# Minibinder design against the kinase BtrW

The target was BtrW, a serine/threonine-protein kinase from Clostridia, or possibly one domain of it. Its site was a helical surface where hydrophobic side chains lay among acidic and basic ones.

Target sequence: MKELTVPAKTDRLDQVLEFIEDELNKTDCPAKVKMQIKVAVEEIYVNIANYAYPSRAGIATIRCQITDDPKQMVIHFIDFGTPYNPLQKEDPDITLSAERRQIGGLGILMVKKIMDHLSYRYVGRKNILTLKKNI

Starting binder, 79 residues: MKTIKELIEEIEDLLEEISRYSPEAEEVAEEYKKYIKPYKEAAEEDDGDDEEDVKELERLLERLKVYADVFAEEYEERQ

This is the structural model for those sequences.
Amino acid sequence: MKELTVPAKTDRLDQVLEFIEDELNKTDCPAKVKMQIKVAVEEIYVNIANYAYPSRAGIATIRCQITDDPKQMVIHFIDFGTPYNPLQKEDPDITLSAERRQIGGLGILMVKKIMDHLSYRYVGRKNILTLKKNI
Amino acid sequence: MKTIKELIEEIEDLLEEISRYSPEAEEVAEEYKKYIKPYKEAAEEDDGDDEEDVKELERLLERLKVYADVFAEEYEERQ
């Protein structure tokens, strides 16, 4: 399993995408699927960079691996920010939804459609979001 | 390399396509129409293309191609 740790800042997005793409390039992953994974990675990383640490600096750790049987890209996004499960975004408070009307606010919807599996856990003061896509 | 004007035209065509697939896709398309509005206004007033703006729009175009495929597949499943 490969690992990258960066400051949780949007200007590190290209570094994160390169880290994931380098691993995908070791496989015969179709270009369409590779782009789907990169789009999902961008959505998740930008959410962490913008929202995990509202009042302080923090880090993001990305782990990835290619599995066998089935052949998948598995990605873990780890942060030490406030506990937040993005998979439970159906907030009845319309005001909160309006405040997050930015493009990033729609991203989790699309990640759910793109990826084959998503899961969230909070353990050891870490948010851990796991994405899996058949390649 | 595409110009900002060319990229905006491609993005607008794609957003129009996306908006036809479902009410949910229409909402996504409307948010991105708002997002690109400053880029459109800048392109109308300025002859030079900012390299960072070109890169941002290229990234957006690729993202929207992925979104269009997702919504098109869902649309086909409903037929």

All structures and binding effects here were model predictions, and experiments might show something different.

Helix 3 of the starting binder lay across target Met35, Val39 and Met110, pairing charges with target Asp14, Glu42, Glu43 and Lys113. Helix 2 met target Ile103, Leu106, Leu109 and Lys113. Each round changed the parent sequence, meaning the best design up to that point.

## Round 1: Y35W and R63Y

Y35W with R63Y was predicted to reduce affinity relative to the parent sequence. On helix 2, Trp35 reached target Leu96 and Arg101 through Ile103, where tyrosine had made no lasting contact. On helix 3, Tyr63 hydrogen-bonded to target Glu43 but gave up arginine's salt bridges to target Glu42 and Glu43. The binder shifted, and the added packing may not have repaid the lost charge pairing.

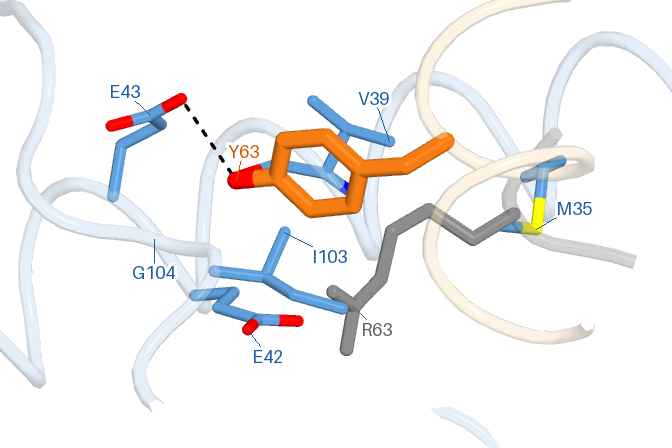
R63Y beside target Val39, Glu42 and Glu43, with the old side chain gray, the new one orange and target residues blue. Each close-up shows one of several predicted models, with close polar atoms joined by dashes; the text goes by what most predictions agree on, which may be fewer bonds.

## Round 2: R63K and V70I

R63K with V70I pushed predicted binding upward. Lys63 kept target Val39 and the bridge to Glu43, though not the one to Glu42. Ile70, one carbon larger than valine, added target Ile114 to its contacts with Met110 and Lys113, while binder Val66 let go of that residue. Better filling of this hydrophobic patch may have helped, but neither change was tested alone. Both were carried forward.

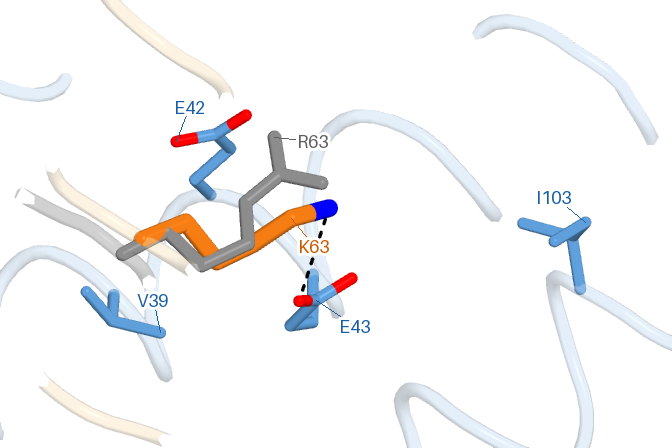
R63K beside target Val39, Glu42 and Glu43.

## Round 3: E62I and F71N

Given E62I and F71N, the variant was expected to bind far less well than the parent sequence. Ile62 settled against target Met35, which glutamate had only grazed. The small, polar Asn71 lost phenylalanine's packing against target Met110 and Lys113, and the binder moved. Uncovering the methionine was a plausible cost.

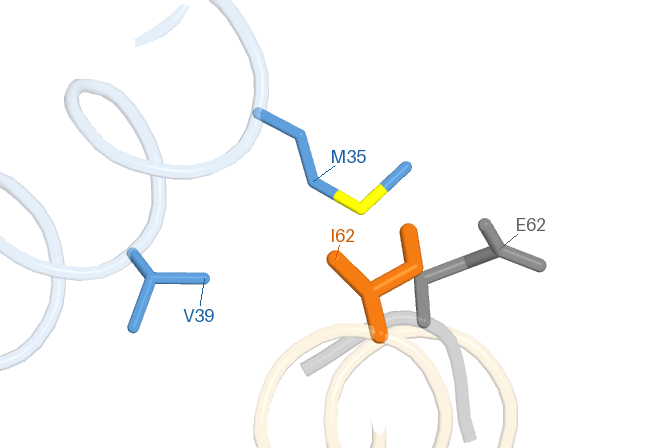
E62I beside target Met35 and Val39.

## Round 4: E27W and Y67H

With E27W and Y67H in place, computed binding fell sharply. Trp27 gained a helix 2 contact with target Leu106. His67 still met target Met110 but lost tyrosine's contact with Val39 and hydrogen bond to Glu43, probably because its reach was shorter.

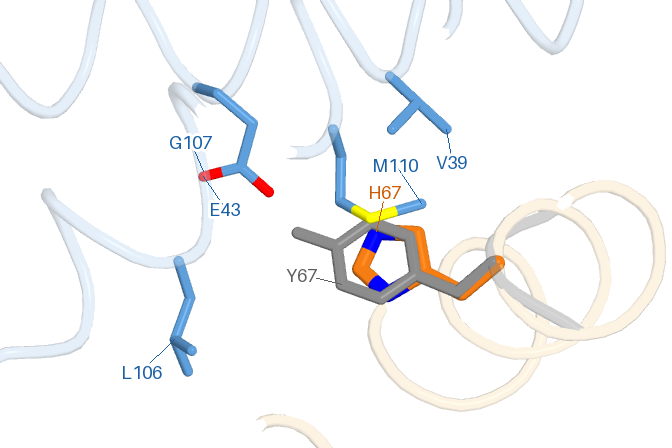
Y67H beside target Val39, Glu43 and Met110.

## Round 5: E27T and V28W

The modelled grip of the E27T and V28W variant loosened greatly. Thr27 lost a glancing contact with target Gln102, while Trp28 pressed against target Leu106 and Met110 where valine had made only light contact. The contacts alone did not explain the loss.

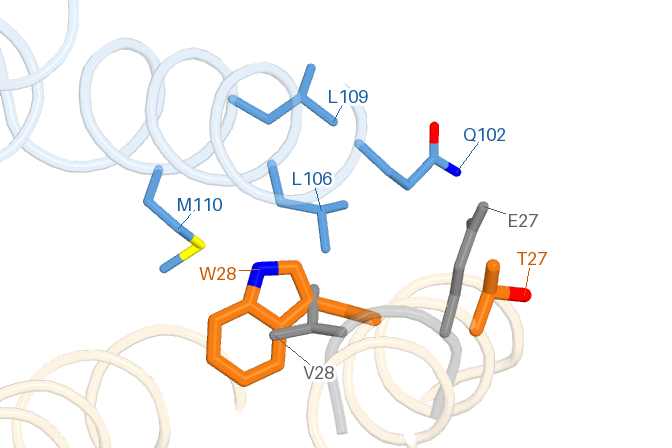
V28W and E27T beside target Gln102, Leu106, Leu109 and Met110.

## Round 6: E31N and K63R

Against the parent sequence, the binder carrying E31N and K63R showed a loss of predicted affinity. Asn31 kept target Leu106 but lost Gln102. Arg63 regained its bridge to target Glu42, so an extra salt bridge did not guarantee a better design.

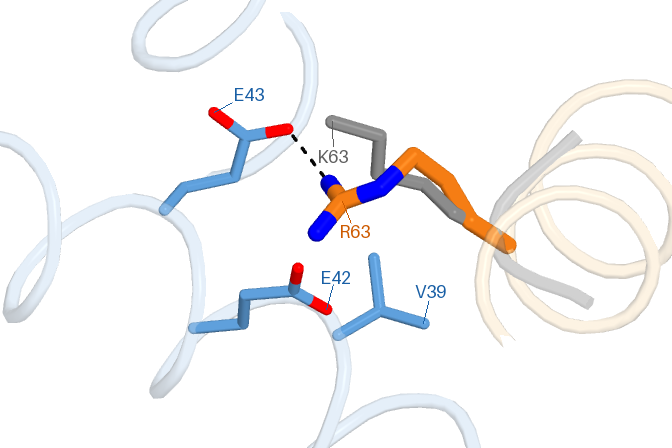
K63R beside target Val39, Glu42 and Glu43.

## Round 7: E24R and Y67L

E24R with Y67L was predicted to reduce affinity greatly. Arg24 lost glutamate's packing against target Leu109 and its bridge to Lys113, as might follow from bringing like charges together. Leu67 touched target Leu106 and Met110 but had no hydroxyl to offer Glu43, and the binder changed position.

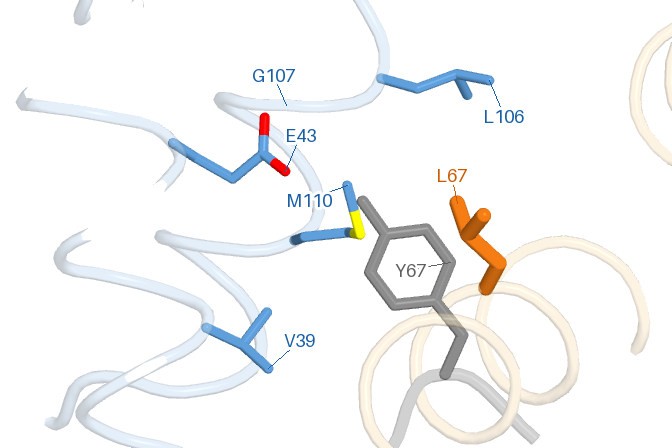
Y67L beside target Glu43, Leu106 and Met110.

## Round 8: E62F and Y67K

E62F with Y67K drove predicted binding far downward. The variant could not be placed reliably on the target, leaving its contacts unknown. A charged lysine probably suited the space between target Val39 and Met110 less well than tyrosine's ring had.

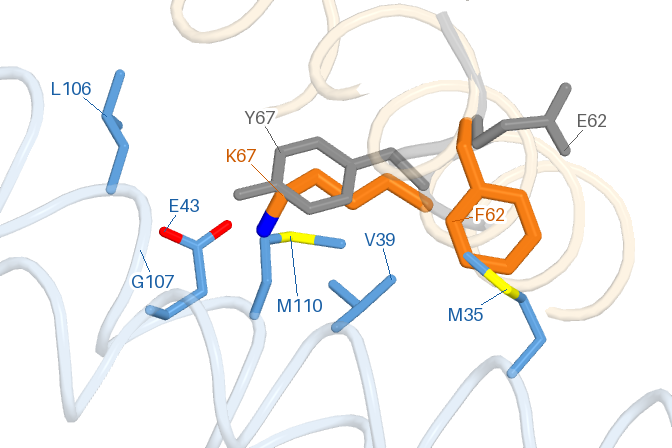
Y67K and E62F, laid onto the earlier design's pose, beside target Met35, Val39, Glu43 and Met110.

## Round 9: V66A and Y67G

Given V66A and Y67G, binding was expected to fall far short of the parent sequence's. Again, no dependable arrangement emerged. The changes cut away side chains that had covered target Met35, Gln36, Val39 and Met110, and glycine may also have destabilized helix 3.

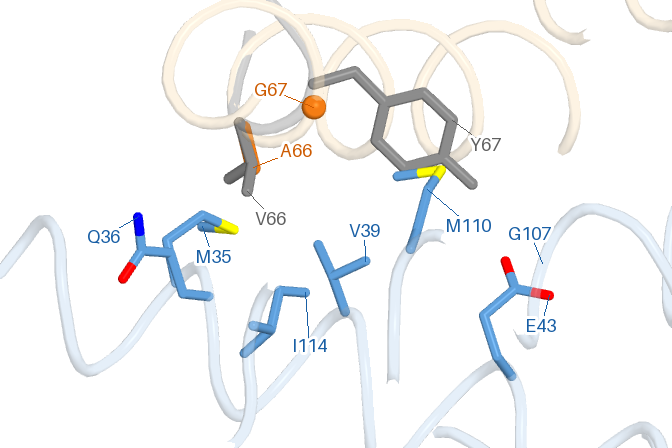
V66A and Y67G beside target Met35, Gln36, Val39 and Met110.

## Round 10: E73L and E74D

With E73L and E74D in place, modelled binding fell. Near the end of helix 3, Leu73 gave up the salt bridge to target Lys32. The shorter Asp74 kept its bridge to target Lys113 but no longer lay against that side chain. Either loss could have mattered.

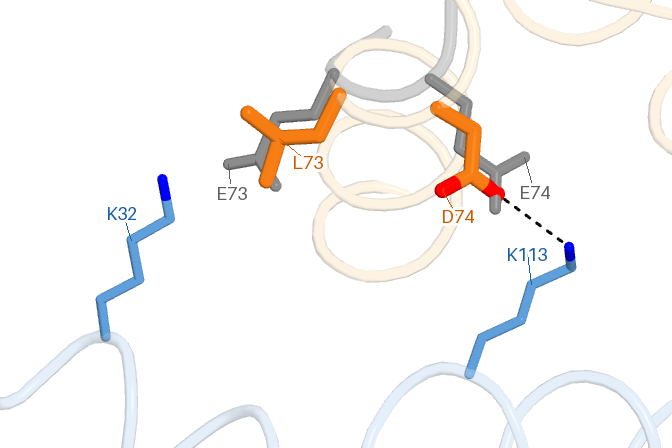
E74D and E73L beside target Lys32 and Lys113.

## Round 11: E31A and K55H

The predicted grip of the E31A and K55H variant tightened. Ala31 kept target Gln102 and released Leu106, while binder position 55, on helix 3, made no lasting contact before or after. Alanine's preference for helices may have helped, though the contacts offered no clear explanation. Both changes joined the parent sequence.

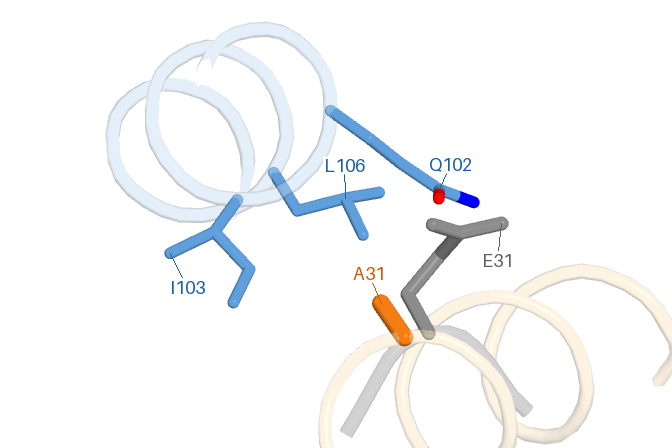
E31A beside target Gln102, Ile103 and Leu106.

## Round 12: Y67L and E73I

Against the new parent sequence, the binder carrying Y67L and E73I showed a large loss of computed affinity. Leu67 kept target Met110 without the hydrogen bond to Glu43, and Ile73 lost the bridge to target Lys32. Hydrophobic side chains apparently could not replace these polar links.

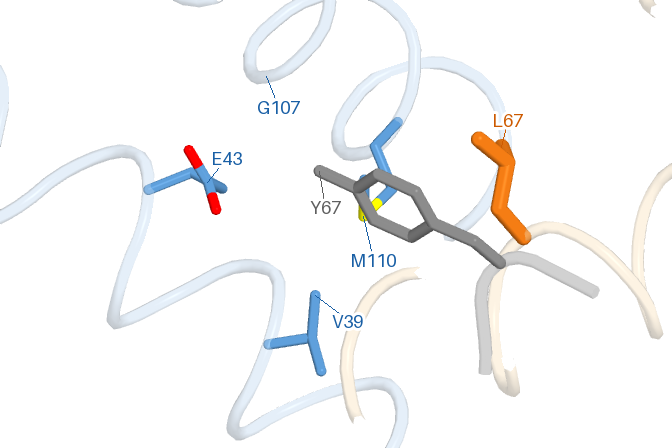
Y67L beside target Val39, Glu43 and Met110.

## Round 13: Y32I and E74M

Y32I with E74M was predicted to weaken binding severely. Ile32 lost tyrosine's contact with target Ile103, and Met74 lay against target Lys113 without pairing its charge. The binder shifted and its Glu24 also disengaged, so that lysine lost both acidic partners.

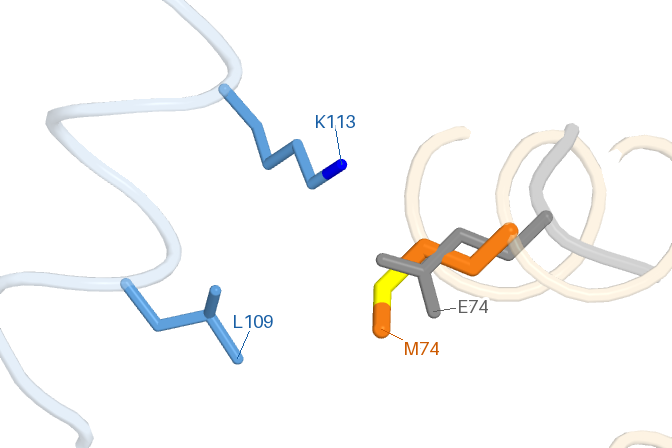
E74M beside target Leu109 and Lys113, with the old binder laid onto the new pose.

## Round 14: A31Q and E74D

A31Q with E74D pushed computed binding downward. Gln31 restored contact with target Leu106, while Asp74 again bridged to target Lys113 without packing against it. Both designs containing Asp74 fared worse, hinting that glutamate's length was useful.

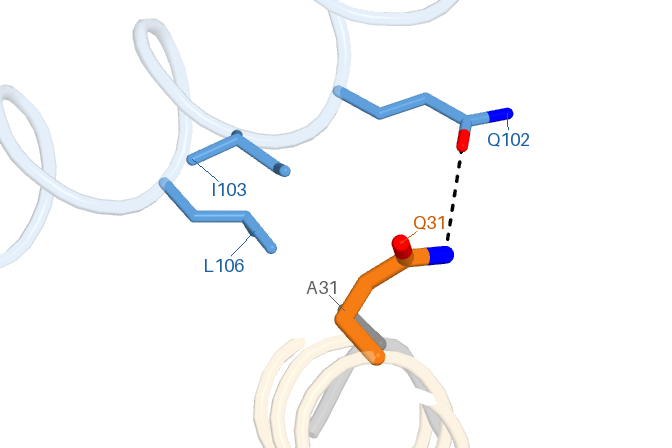
A31Q beside target Gln102, Ile103 and Leu106.

## Round 15: F71V and E74Q

Given F71V and E74Q, the variant was expected to bind much more weakly than the parent sequence. Val71 did not reach target Met110, and Gln74 replaced the salt bridge to target Lys113 with a hydrogen bond. Binder Tyr67 also lost its bond to target Glu43, suggesting that the disturbance spread along helix 3.

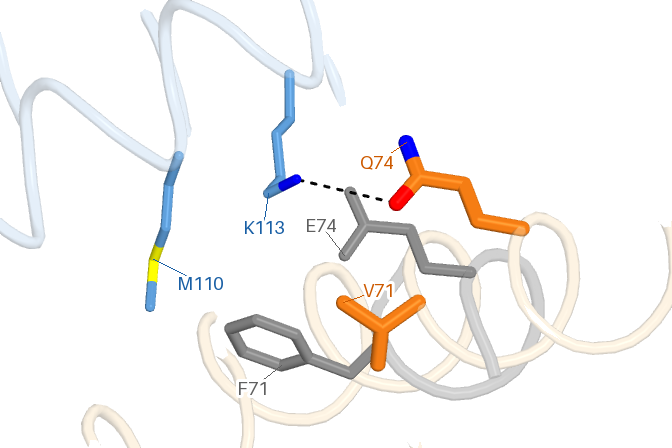
E74Q and F71V beside target Met110 and Lys113.

## Round 16: E62D and Y67R

With E62D and Y67R in place, predicted binding fell steeply. Asp62 made firmer contact with target Met35. Despite its positive charge, Arg67 did not pair with target Glu43, and it left Met110 for Leu106. Binder Glu24 and Glu27 lost their contacts too, which may have added to the cost.

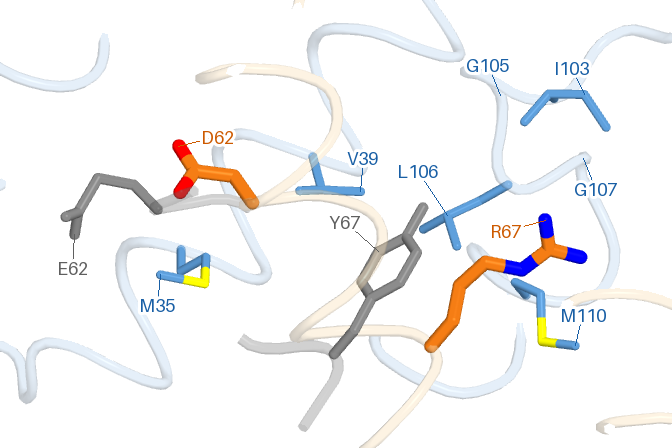
Y67R and E62D beside target Met35, Leu106 and Met110.

## Round 17: D50N and E62N

The modelled grip of the D50N and E62N variant stayed about the same. Binder position 50, in a loop, stayed free of steady contact, and Asn62 merely brushed target Met35, as glutamate had. Neither charge seemed important, and the parent sequence was retained.

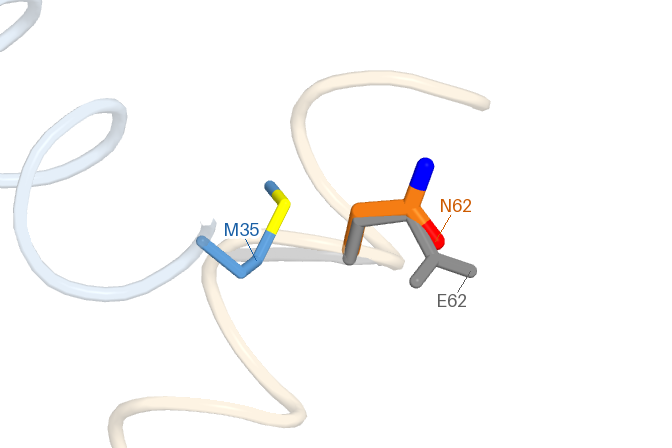
E62N beside target Met35.

## The resulting design

The best design came from round 11 and carried E31A, K55H, R63K and V70I. It was predicted to bind far better than the start, with a confidently modelled interface.

Final sequence: MKTIKELIEEIEDLLEEISRYSPEAEEVAEAYKKYIKPYKEAAEEDDGDDEEDVHELERLLEKLKVYADIFAEEYEERQ

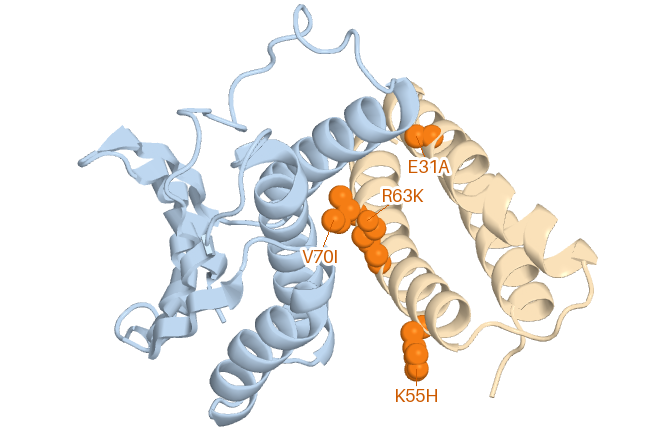
The final complex, with the target pale blue, the binder pale orange and side chains that differ from the start as orange spheres.

## What this target wanted

The predictions favored a hydrophobic stripe on helix 3, with binder Val66 against target Met35 and Val39, and binder Tyr67, Ile70 and Phe71 around target Met110. Tyr67 combined ring packing with a hydrogen bond to target Glu43. Every design replacing it or Phe71 fared far worse, although each carried a second change.

Around that stripe, the favored designs matched charges: binder Arg59 with target Asp14, binder Lys63 with target Glu42 and Glu43, binder Glu73 with target Lys32, and binder Glu24 and Glu74 with target Lys113. On helix 2, the best combination had a small Ala31, a modest Val28 against target Leu106, and an aromatic Tyr32 against target Ile103.

The predictions argued against neutralizing or reversing those paired charges, shortening Glu74, or trimming the central aromatics. All three designs that added tryptophan to helix 2 gained contacts there yet lost predicted affinity, so extra bulk was no substitute for matched chemistry.